Interviewer: The target is a transglycosylase from Paenibacillus alvei: MNCTCNQCKHEFDIDVQSRVLFDDVEEMYFTCPKCSEHYRVTVSNTDIRKKIKQIQKATADGNVNRMKKLKKQVNKMVEDLKEEVKNHG

The starting antibody Fv, numbered sequentially along each chain, is: VH: QVQLQQSGTELKKPGASVKISCKATGYTFTKHFIEWIKQRPGHGLEWIGEISIRYGRANYNENFKGKATFTANTSSNTVYMQLSSLTSEDSAVYYCARAKYLQGFAYWGQGTLVTVSA VL: DIVMTQSQKFMSTSVGDRVSVTCKASQNIHGFVAWYQEKPGQSPKTLIYSATKRASGVPDRFTGSASGTDFTLTITNVQSEDLAEYFCQQDLQRPFTFGGGTKLEIK

Here is the predicted structure of the unmutated complex.
């Protein structure tokens, strides 16, 4: 029991799904099983997913400075993409 | 007011091609996709594909690859669909449409009738 | 591809009646269903989105419901202007697919 729907107040366990919005842009989301209210968790594209892999490698290598730089870049990329696609879907 | 204005009725012979226009007004043209839908009498609605105006990229239903081609002219806020190698199966009304967030195809053109006969 | 099935091609009803148009998806589509109304000589118009939500300007006599992969558009107090063809559509994934349509005749 991880969520109460904002629209209909139904309590449910979150089940995160993914779908393609367009091209290489993916949305992670969940829906209320009662009223189908849509909840966007995040979005990504190929460049973001590639940088996330680079963060994982920098973390495994113990390269803290590179890891922090890459995290800042990814955060900016995600925020820009969220704004670009906020009305897509 | 979002509006999609399509070109007029087309009468064609088998083997010809046709190019249908869809002029968009009332919104930022480059921020939205244009969808194309085929309606044959008695056969319902079929999604042909879409074009991303910003990137100039098209995504086609597999059933229409090689049949339909999408282009856009951002100077005139117009999208085009070309249908090649026309047959009687291509006789239909063709719609352009634009989606609205989570609301399916919220805005539709008036439709373009294409008739293919010998 | 996700197949959307409307098993009734034609339905006949009278003003004031209740009628239900049904649609079945071939797989779980997480409520990504829209319903369209196409009146004679007019383009399709969105009635219902996200399976249950009325589009702006749609009378409250139109309601959508879902049970698993079964989706229903219900029209209460049917009016003469409801003469139309009704289509369901999934908008979860490409290719986007439509039901075959249900033509509603008003006596």
């Amino acid at each position: 029991m991880n969520c109460t729907c904002n629209q209909c107040k139904h309590e449910f366990d979150i089940d995160v799904q993914s779908r393609v919005l367009f091209d290489d842009v993916e949305e992670m989301y969940f829906t209320c099983p009662k009223c189908s209210e849509h909840y966007r968790v995040t979005v990504s594209n190929t460049d973001i997913r590639k940088k996330i892999k680079q963060i994982q490698k920098a973390t495994a290598d113990g390269n803290v400075n590179r890891m922090k730089k890459l995290k800042k870049q990814v955060n900016k990329m995600v925020e820009d993409l969220k704004e670009e696609v906020k009305n897509h879907g | 007011q979002v509006q999609l204005q399509q070109s007029g009725t087309e009468l064609k012979k088998p083997g010809a091609s046709v190019k249908i226009s869809c002029k968009a007004t009332g919104y930022t043209f480059t921020k939205h996709f244009i969808e194309w839908i085929k309606q044959r009498p008695g056969h319902g609605l079929e999604w042909i594909g879409e074009i991303s105006i910003r990137y100039g990229r098209a995504n086609y239903n597999e059933n229409f690859k090689g049949k339909a081609t999408f282009t856009a002219n951002t100077s005139s806020n117009t999208v085009y669909m070309q249908l090649s190698s026309l047959t009687s199966e291509d006789s239909a009304v063709y719609y352009c449409a634009r989606a609205k967030y989570l609301q399916g195809f919220a805005y539709w053109g008036q439709g373009t009738l294409v008739t293919v006969s010998a | 591809d996700i197949v959307m099935t409307q098993s009734q091609k034609f339905m006949s009803t009278s003003v004031g009646d209740r009628v239900s148009v049904t649609c079945k998806a071939s797989q779980n589509i997480h409520g990504f269903v829209a319903w369209y109304q196409e009146k004679p000589g007019q383009s399709p118009k969105t009635l219902i989105y996200s399976a249950t939500k009325r589009a702006s300007g749609v009378p409250d006599r139109f309601t959508g419901s879902a049970s698993g992969t079964d989706f229903t558009l219900t029209i209460t107090n049917v009016q003469s202007e409801d003469l139309a063809e009704y289509f369901c559509q999934q908008d979860l994934q490409r290719p986007f697919t439509f039901g075959g349509g249900t033509k509603l005749e008003i006596k």

Every structure and binding outcome discussed here comes from computation, not from measurement.

The first candidate is light-chain F32E+T52S. F32 rests against target R19, Y29 and H38, and T52 hydrogen-bonds to the target's C35 backbone. What happens?

Designer: The pair is predicted to diminish binding greatly, so the starting design remains the incumbent. No reliable pose emerges. Losing the aromatic ring is a plausible cause, though the changes aren't separated.

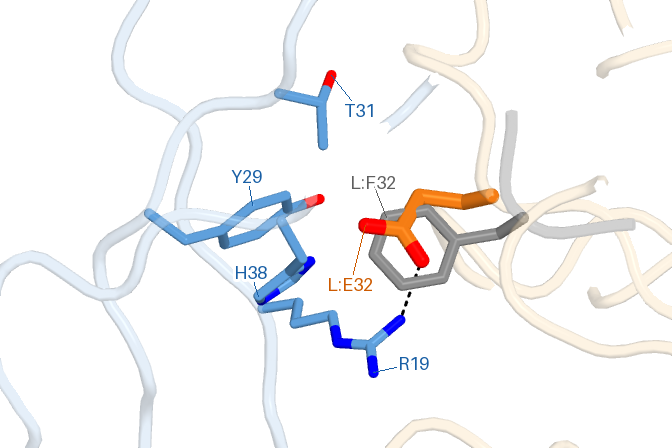
Light-chain F32E is shown with the old side chain gray, the new one orange, and target R19, Y29, T31 and H38 blue. These views use one predicted model apiece and draw its polar contacts as dashes; only those that persist from model to model count as bonds in the text.

Interviewer: What about heavy-chain R57V with light-chain F32G? R57 grazes target D23, and F32 has those same ring contacts.

Designer: That is predicted to impair binding. The pose differs, and neither new residue keeps a steady hold on the target. Glycine probably leaves the surface under the ring uncovered.

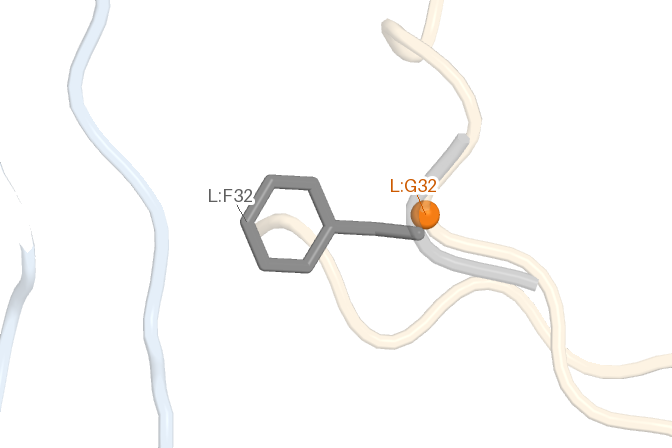
Light-chain F32G appears with the old binder laid onto the new pose and no target residue near enough to draw.

Interviewer: Light-chain F32Y+D91E alters that ring along with D91, which brushes target R19. How does it fare?

Designer: It is predicted to diminish binding. Y32 keeps the ring contacts and hydrogen-bonds to target R19, as does the E91 backbone, while heavy-chain L102 leaves target H38. The contacts don't readily explain the decline.

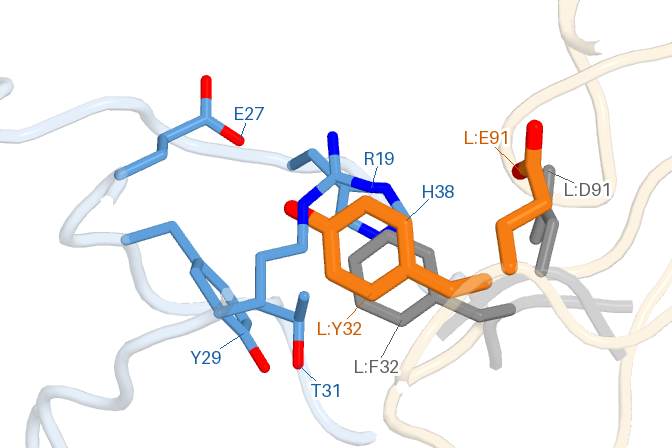
Light-chain F32Y+D91E is shown beside target R19, E27, Y29 and H38.

Interviewer: In heavy-chain H32Y+Y55R, H32 has no steady partner and Y55 hydrogen-bonds to target E84. What follows?

Designer: This candidate is predicted to boost binding and becomes the incumbent, carrying both changes forward. Y32 lies against target N87 and hydrogen-bonds to it. R55 meets target F22 and forms salt bridges with D23, D24 and E84. A long, positive side chain likely suits that acidic cluster, although either change could supply the gain.

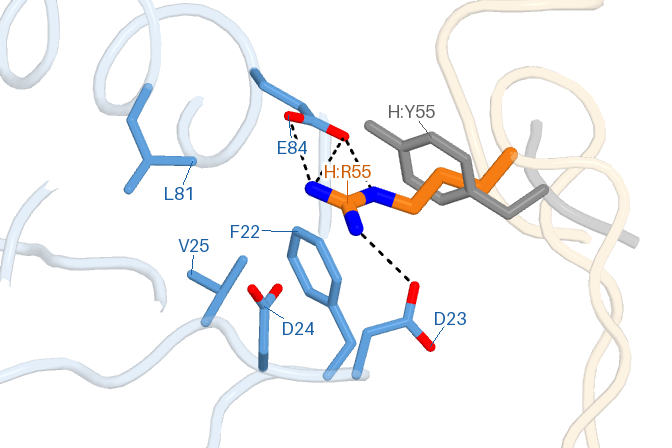
Heavy-chain Y55R is shown among target F22, D23, D24 and E84.

Interviewer: And heavy-chain Y32D+Y101L? Y32 holds target N87. Y101 hydrogen-bonds to target E27 and H38, leans on V85 and K86, and pairs backbones with H88.

Designer: Those changes are predicted to impair binding severely. The pose shifts, D32 only skims target H88, and L101 settles against L21, F22, V85 and H88. The new nonpolar contacts apparently can't replace tyrosines, which offer both a ring and a hydroxyl.

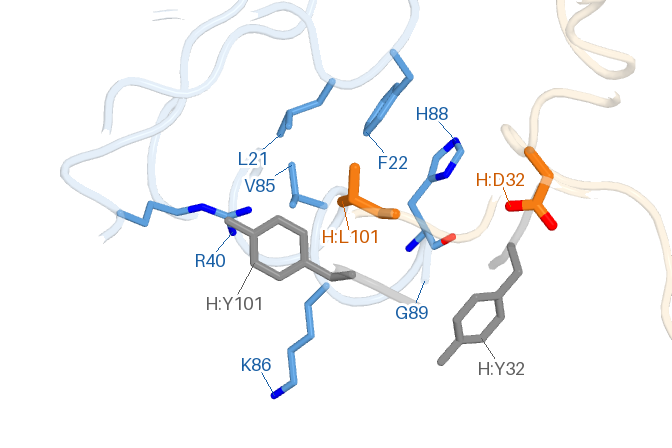
Heavy-chain Y32D+Y101L appears with target L21, F22, V85 and H88.

Interviewer: Suppose heavy-chain Y101R joins light-chain F32D, replacing the tyrosine by target E27 and the phenylalanine on R19, Y29 and H38?

Designer: Together they are predicted to diminish binding sharply. R101 forms a salt bridge with target E27 but sits near the positive R40, and D32 scarcely reaches R19. Charge repulsion and lost aromatic surface probably both contribute.

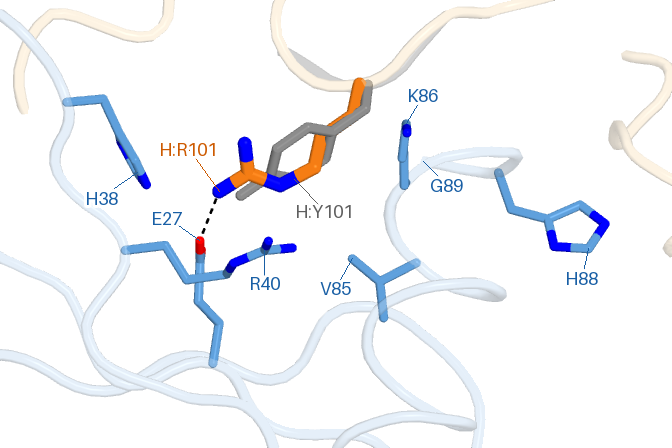
Heavy-chain Y101R is shown near target E27, H38 and R40.

Interviewer: Heavy-chain Y32S+L102T replaces residues touching target N87 and H38, respectively. What is the result?

Designer: It is predicted to impair binding. S32 only brushes target H88, and T102 only brushes R19. Small polar side chains may fill these spaces poorly.

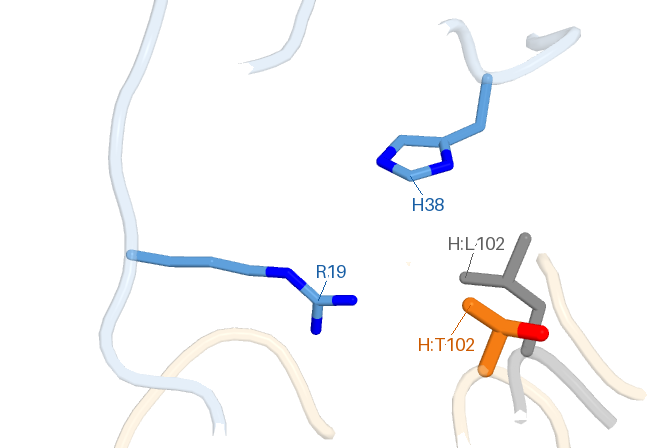
Heavy-chain L102T appears beside target R19 and H38.

Interviewer: How about heavy-chain Y101W+L102Q? Both old residues contact target H38, with Y101 also bonding to E27 and H88.

Designer: The combination is predicted to diminish binding. W101 lies against target V85, K86 and G89 without tyrosine's hydrogen bonds, and Q102 hardly meets G89. The bulkier ring, the polar glutamine or both may fit less well.

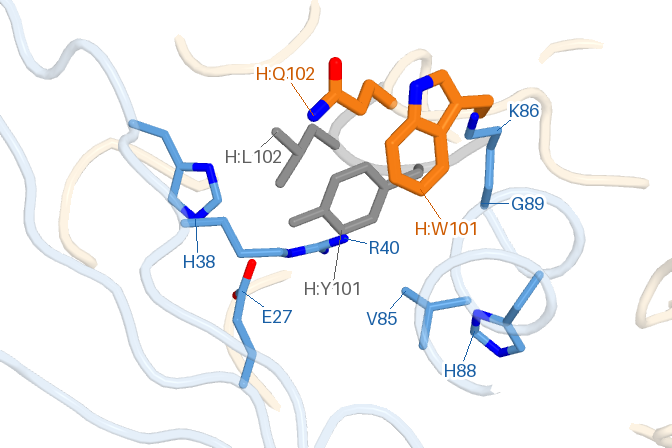
Heavy-chain Y101W+L102Q is shown with target H38, V85, K86 and G89.

Interviewer: Take heavy-chain Y101N with light-chain H30Y. Y101 has the same partners, while H30 touches target Q17 and hydrogen-bonds to Y29.

Designer: This pairing is predicted to impair binding. Y30 contacts both target residues, with its hydrogen bond now going to Q17, but N101 only grazes K86 and G89. The shortened side chain at 101 seems the likelier cause.

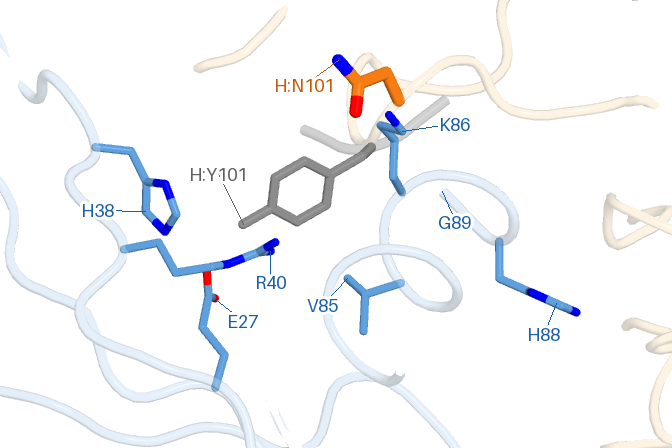
Heavy-chain Y101N appears among target E27, H38, K86 and G89.

Interviewer: What of heavy-chain A99G with light-chain I29V? A99 skims target N87 and G89, and I29 has no consistent contact.

Designer: Predicted binding is about unchanged, so the incumbent stays. Neither new residue engages the target steadily. Heavy-chain S52 and K100 gain hydrogen bonds while Y32 and Y101 give some up, which may roughly balance.

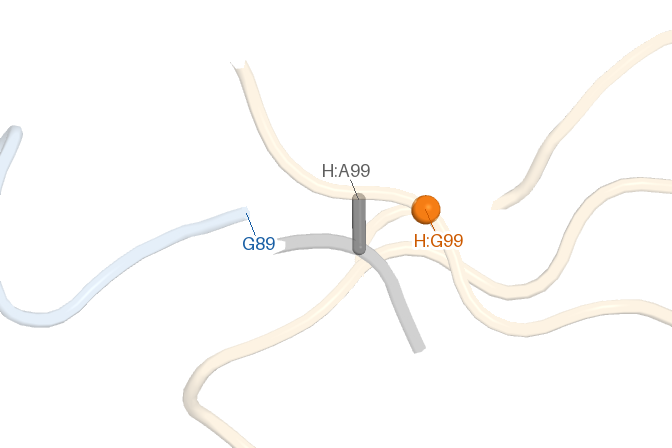
Heavy-chain A99G is shown next to target G89.

Interviewer: Heavy-chain K100L comes with light-chain G31T. K100 lightly touches target H88 and G89, as G31 does S36. How does that go?

Designer: The candidate is predicted to diminish binding. T31 sits against target S36, while L100 merely brushes N87. Heavy-chain Y101 trades target V85 and K86 for R40 and N87, suggesting a loop adjustment, but the contacts give no clear cause.

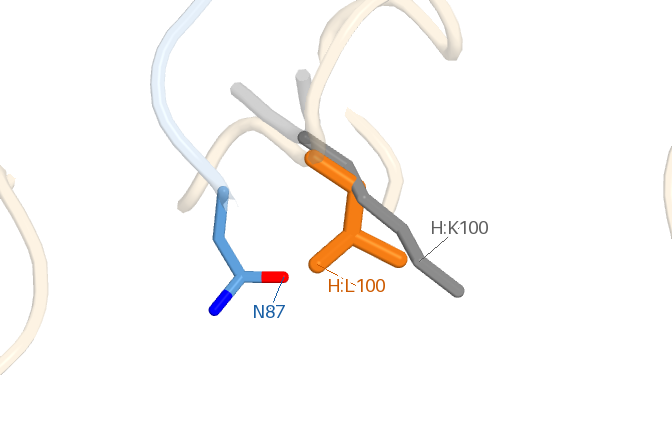
Heavy-chain K100L appears beside target N87.

Interviewer: And heavy-chain Y32R+L102N, where Y32 bonds to target N87 and L102 rests on H38?

Designer: These are predicted to impair binding. R32 hydrogen-bonds to the target's N87 backbone and N102 to R19, but heavy-chain R55 loses its F22 contact and E84 salt bridge. The new bonds may not repay those losses, or position 102 may disfavor polar groups.

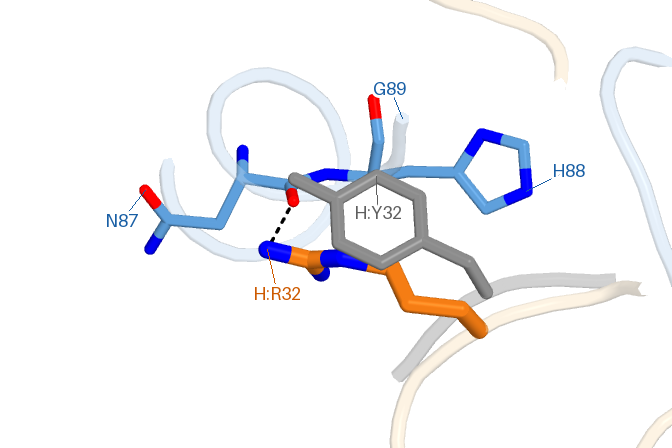
Heavy-chain Y32R is shown with target N87, H88 and G89, the old binder laid onto the new pose.

Interviewer: Consider heavy-chain Y101W with light-chain K53R. Y101 bonds to target E27, H38 and H88, and K53 forms a salt bridge with E37.

Designer: That is predicted to diminish binding. R53 preserves the bridge, while W101 contacts target E27, R40, K86 and G89 without hydrogen bonds. Both tryptophan candidates decline, suggesting that an aromatic ring alone isn't enough here.

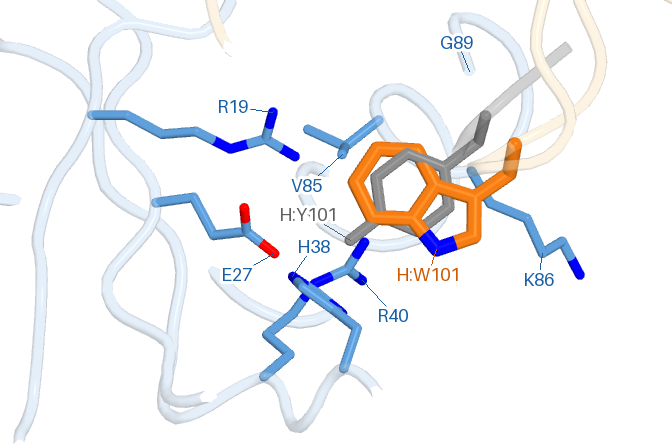
Heavy-chain Y101W appears among target E27, R40, K86 and G89.

Interviewer: What if heavy-chain Y32R accompanies light-chain S50R? Y32 holds target N87, and S50 just reaches S36.

Designer: Binding is predicted to stay about level, and neither change is kept. R32 and R50 hydrogen-bond to the target backbone at N87 and S36, respectively. Heavy-chain R54 loses its salt bridge with target E84, perhaps offsetting any gain.

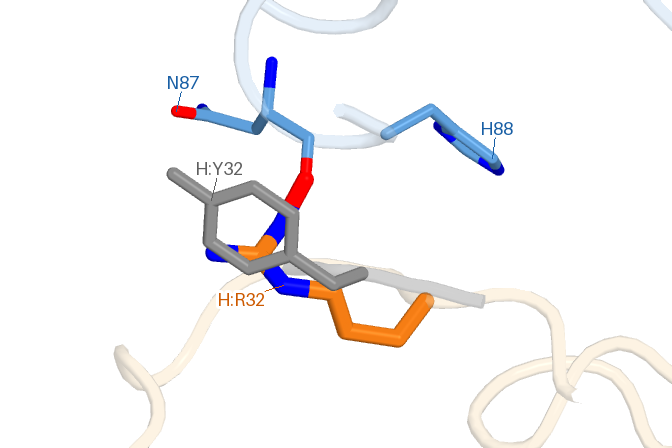
Heavy-chain Y32R is shown beside target N87 and H88.

Interviewer: In heavy-chain K31Q+F33S, K31 grazes target N87, while F33 presses against F22 and H88. What comes of it?

Designer: The changes are predicted to impair binding. Q31 makes fuller contact with target N87 and S33 hydrogen-bonds to H88, but heavy-chain R57 loses its salt bridge with D23. Serine probably can't replace a ring nestled against the target's own rings.

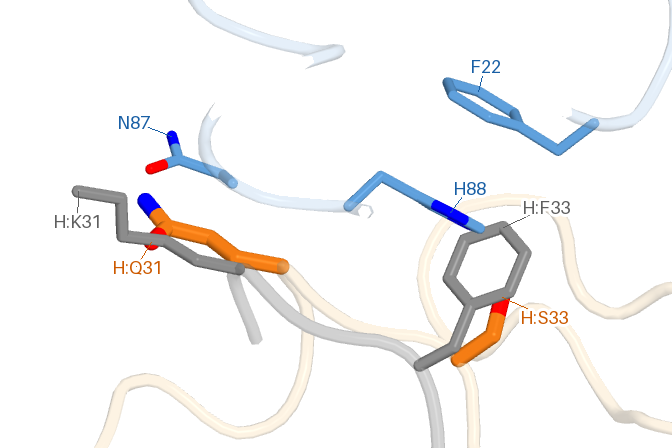
Heavy-chain K31Q+F33S appears with target F22, N87 and H88.

Interviewer: How does heavy-chain E50H with light-chain L92P do? E50 has no steady target partner, while L92 lies along target R19 and bonds to it through its backbone.

Designer: It is predicted to diminish binding greatly. H50 skims target F22, P92 only brushes R19 and V20, and light-chain H30 loses Y29. Proline restricts the backbone and lacks an amide hydrogen, so it may distort this loop, though E50H could also contribute.

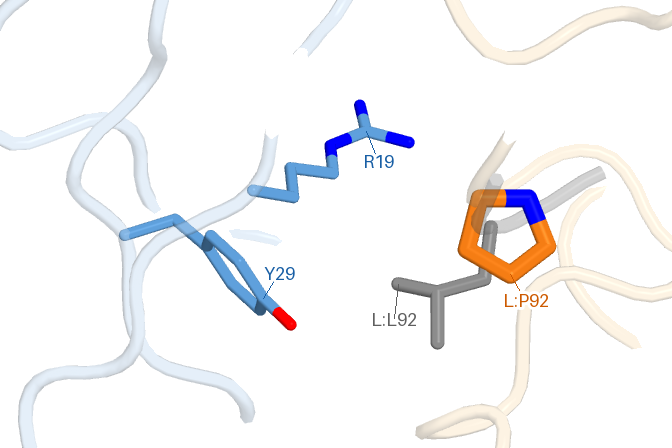
Light-chain L92P is shown near target R19 and Y29.

Interviewer: And heavy-chain K31L+L102P? K31 lightly meets target N87, and L102 leans on H38.

Designer: This pair is predicted to improve binding, and both changes enter the incumbent. L31 and P102 only graze target H88 and H38, respectively. However, heavy-chain Y101 now lies against target N87 and H88 and pairs backbones with N87, giving up its bonds to E27 and H38. Proline may stiffen the loop in a useful shape, but its effect isn't isolated from K31L.

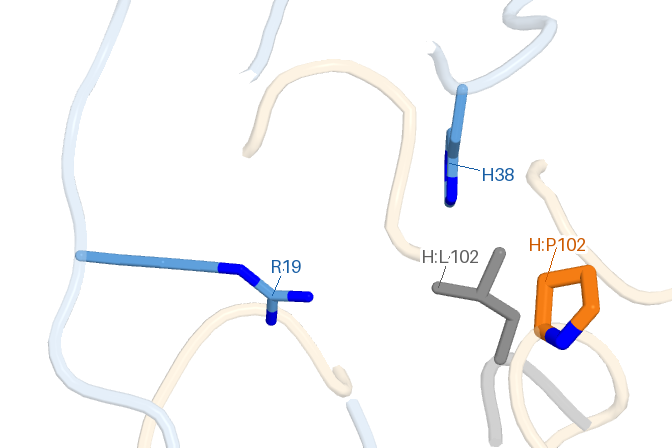
Heavy-chain L102P appears beside target R19 and H38.

Interviewer: What about heavy-chain F33N+A99L? F33 contacts target F22 and H88, and A99 brushes N87.

Designer: It is predicted to impair binding. The pose shifts, N33 hydrogen-bonds to target D23, and L99 scarcely meets H88. Heavy-chain R55 also loses target F22 and its bridge to E84. As with F33S, removing the ring may unsettle the nearby arginines.

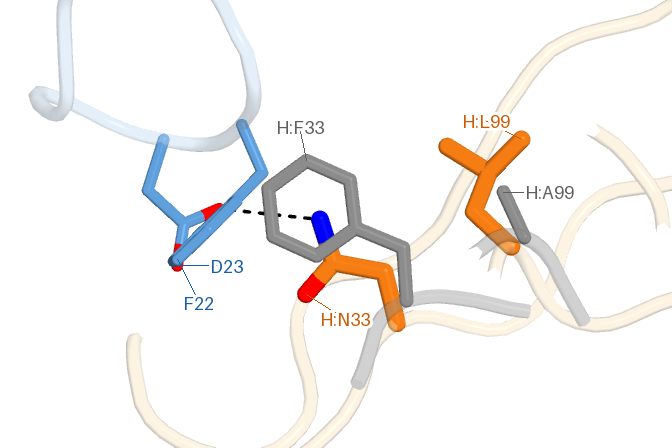
Heavy-chain F33N+A99L is shown with target F22 and D23, the old binder laid onto the new pose.

Interviewer: Which design comes out best overall?

Designer: The one carrying heavy-chain K31L+H32Y+Y55R+L102P, with the light chain unchanged. Those changes are predicted to boost binding greatly over the start, with moderate confidence in the modelled interface. Its sequence is: VH: QVQLQQSGTELKKPGASVKISCKATGYTFTLYFIEWIKQRPGHGLEWIGEISIRRGRANYNENFKGKATFTANTSSNTVYMQLSSLTSEDSAVYYCARAKYPQGFAYWGQGTLVTVSA VL: DIVMTQSQKFMSTSVGDRVSVTCKASQNIHGFVAWYQEKPGQSPKTLIYSATKRASGVPDRFTGSASGTDFTLTITNVQSEDLAEYFCQQDLQRPFTFGGGTKLEIK

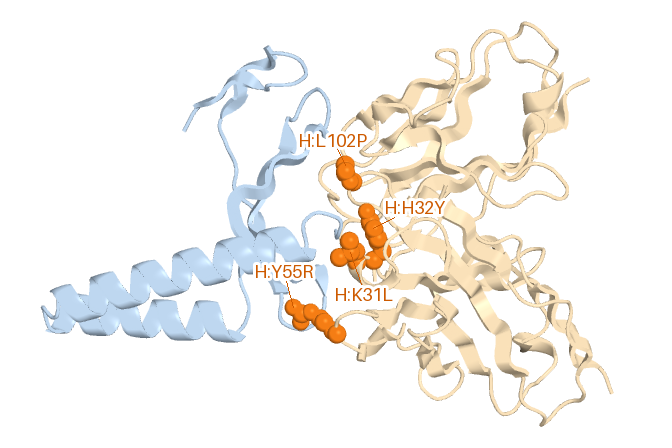
The whole final complex shows the target pale blue, the binder pale orange, and side chains differing from the start as orange spheres.

Interviewer: So what does this target want from a binder?

Designer: The predictions favor positive side chains facing target D23 and E84, supplied by heavy-chain R54, R55 and R57. They also favor a ring at heavy-chain 33 against target F22 and H88, and tyrosine at heavy-chain 101 along target N87 to G89. Heavy-chain 32 seems to suit a side chain long enough to reach target N87, such as tyrosine, and proline at 102 is favored alongside leucine at 31.

On the light chain, they favor keeping F32 against target R19, Y29 and H38, with the D91 and L92 backbones bonding to R19. Light-chain H30 beside target Q17 and Y29, and K53 opposite target E37, extend that surface.

They disfavor small or charged replacements for light-chain F32 and heavy-chain Y101, small polar residues at heavy-chain 32 and 33, polar residues at heavy-chain 102, and proline at light-chain 92. Even the aromatic swaps, light-chain F32Y and heavy-chain Y101W, accompany diminished predicted binding. Since the changes come in pairs, each preference at a single position remains an inference.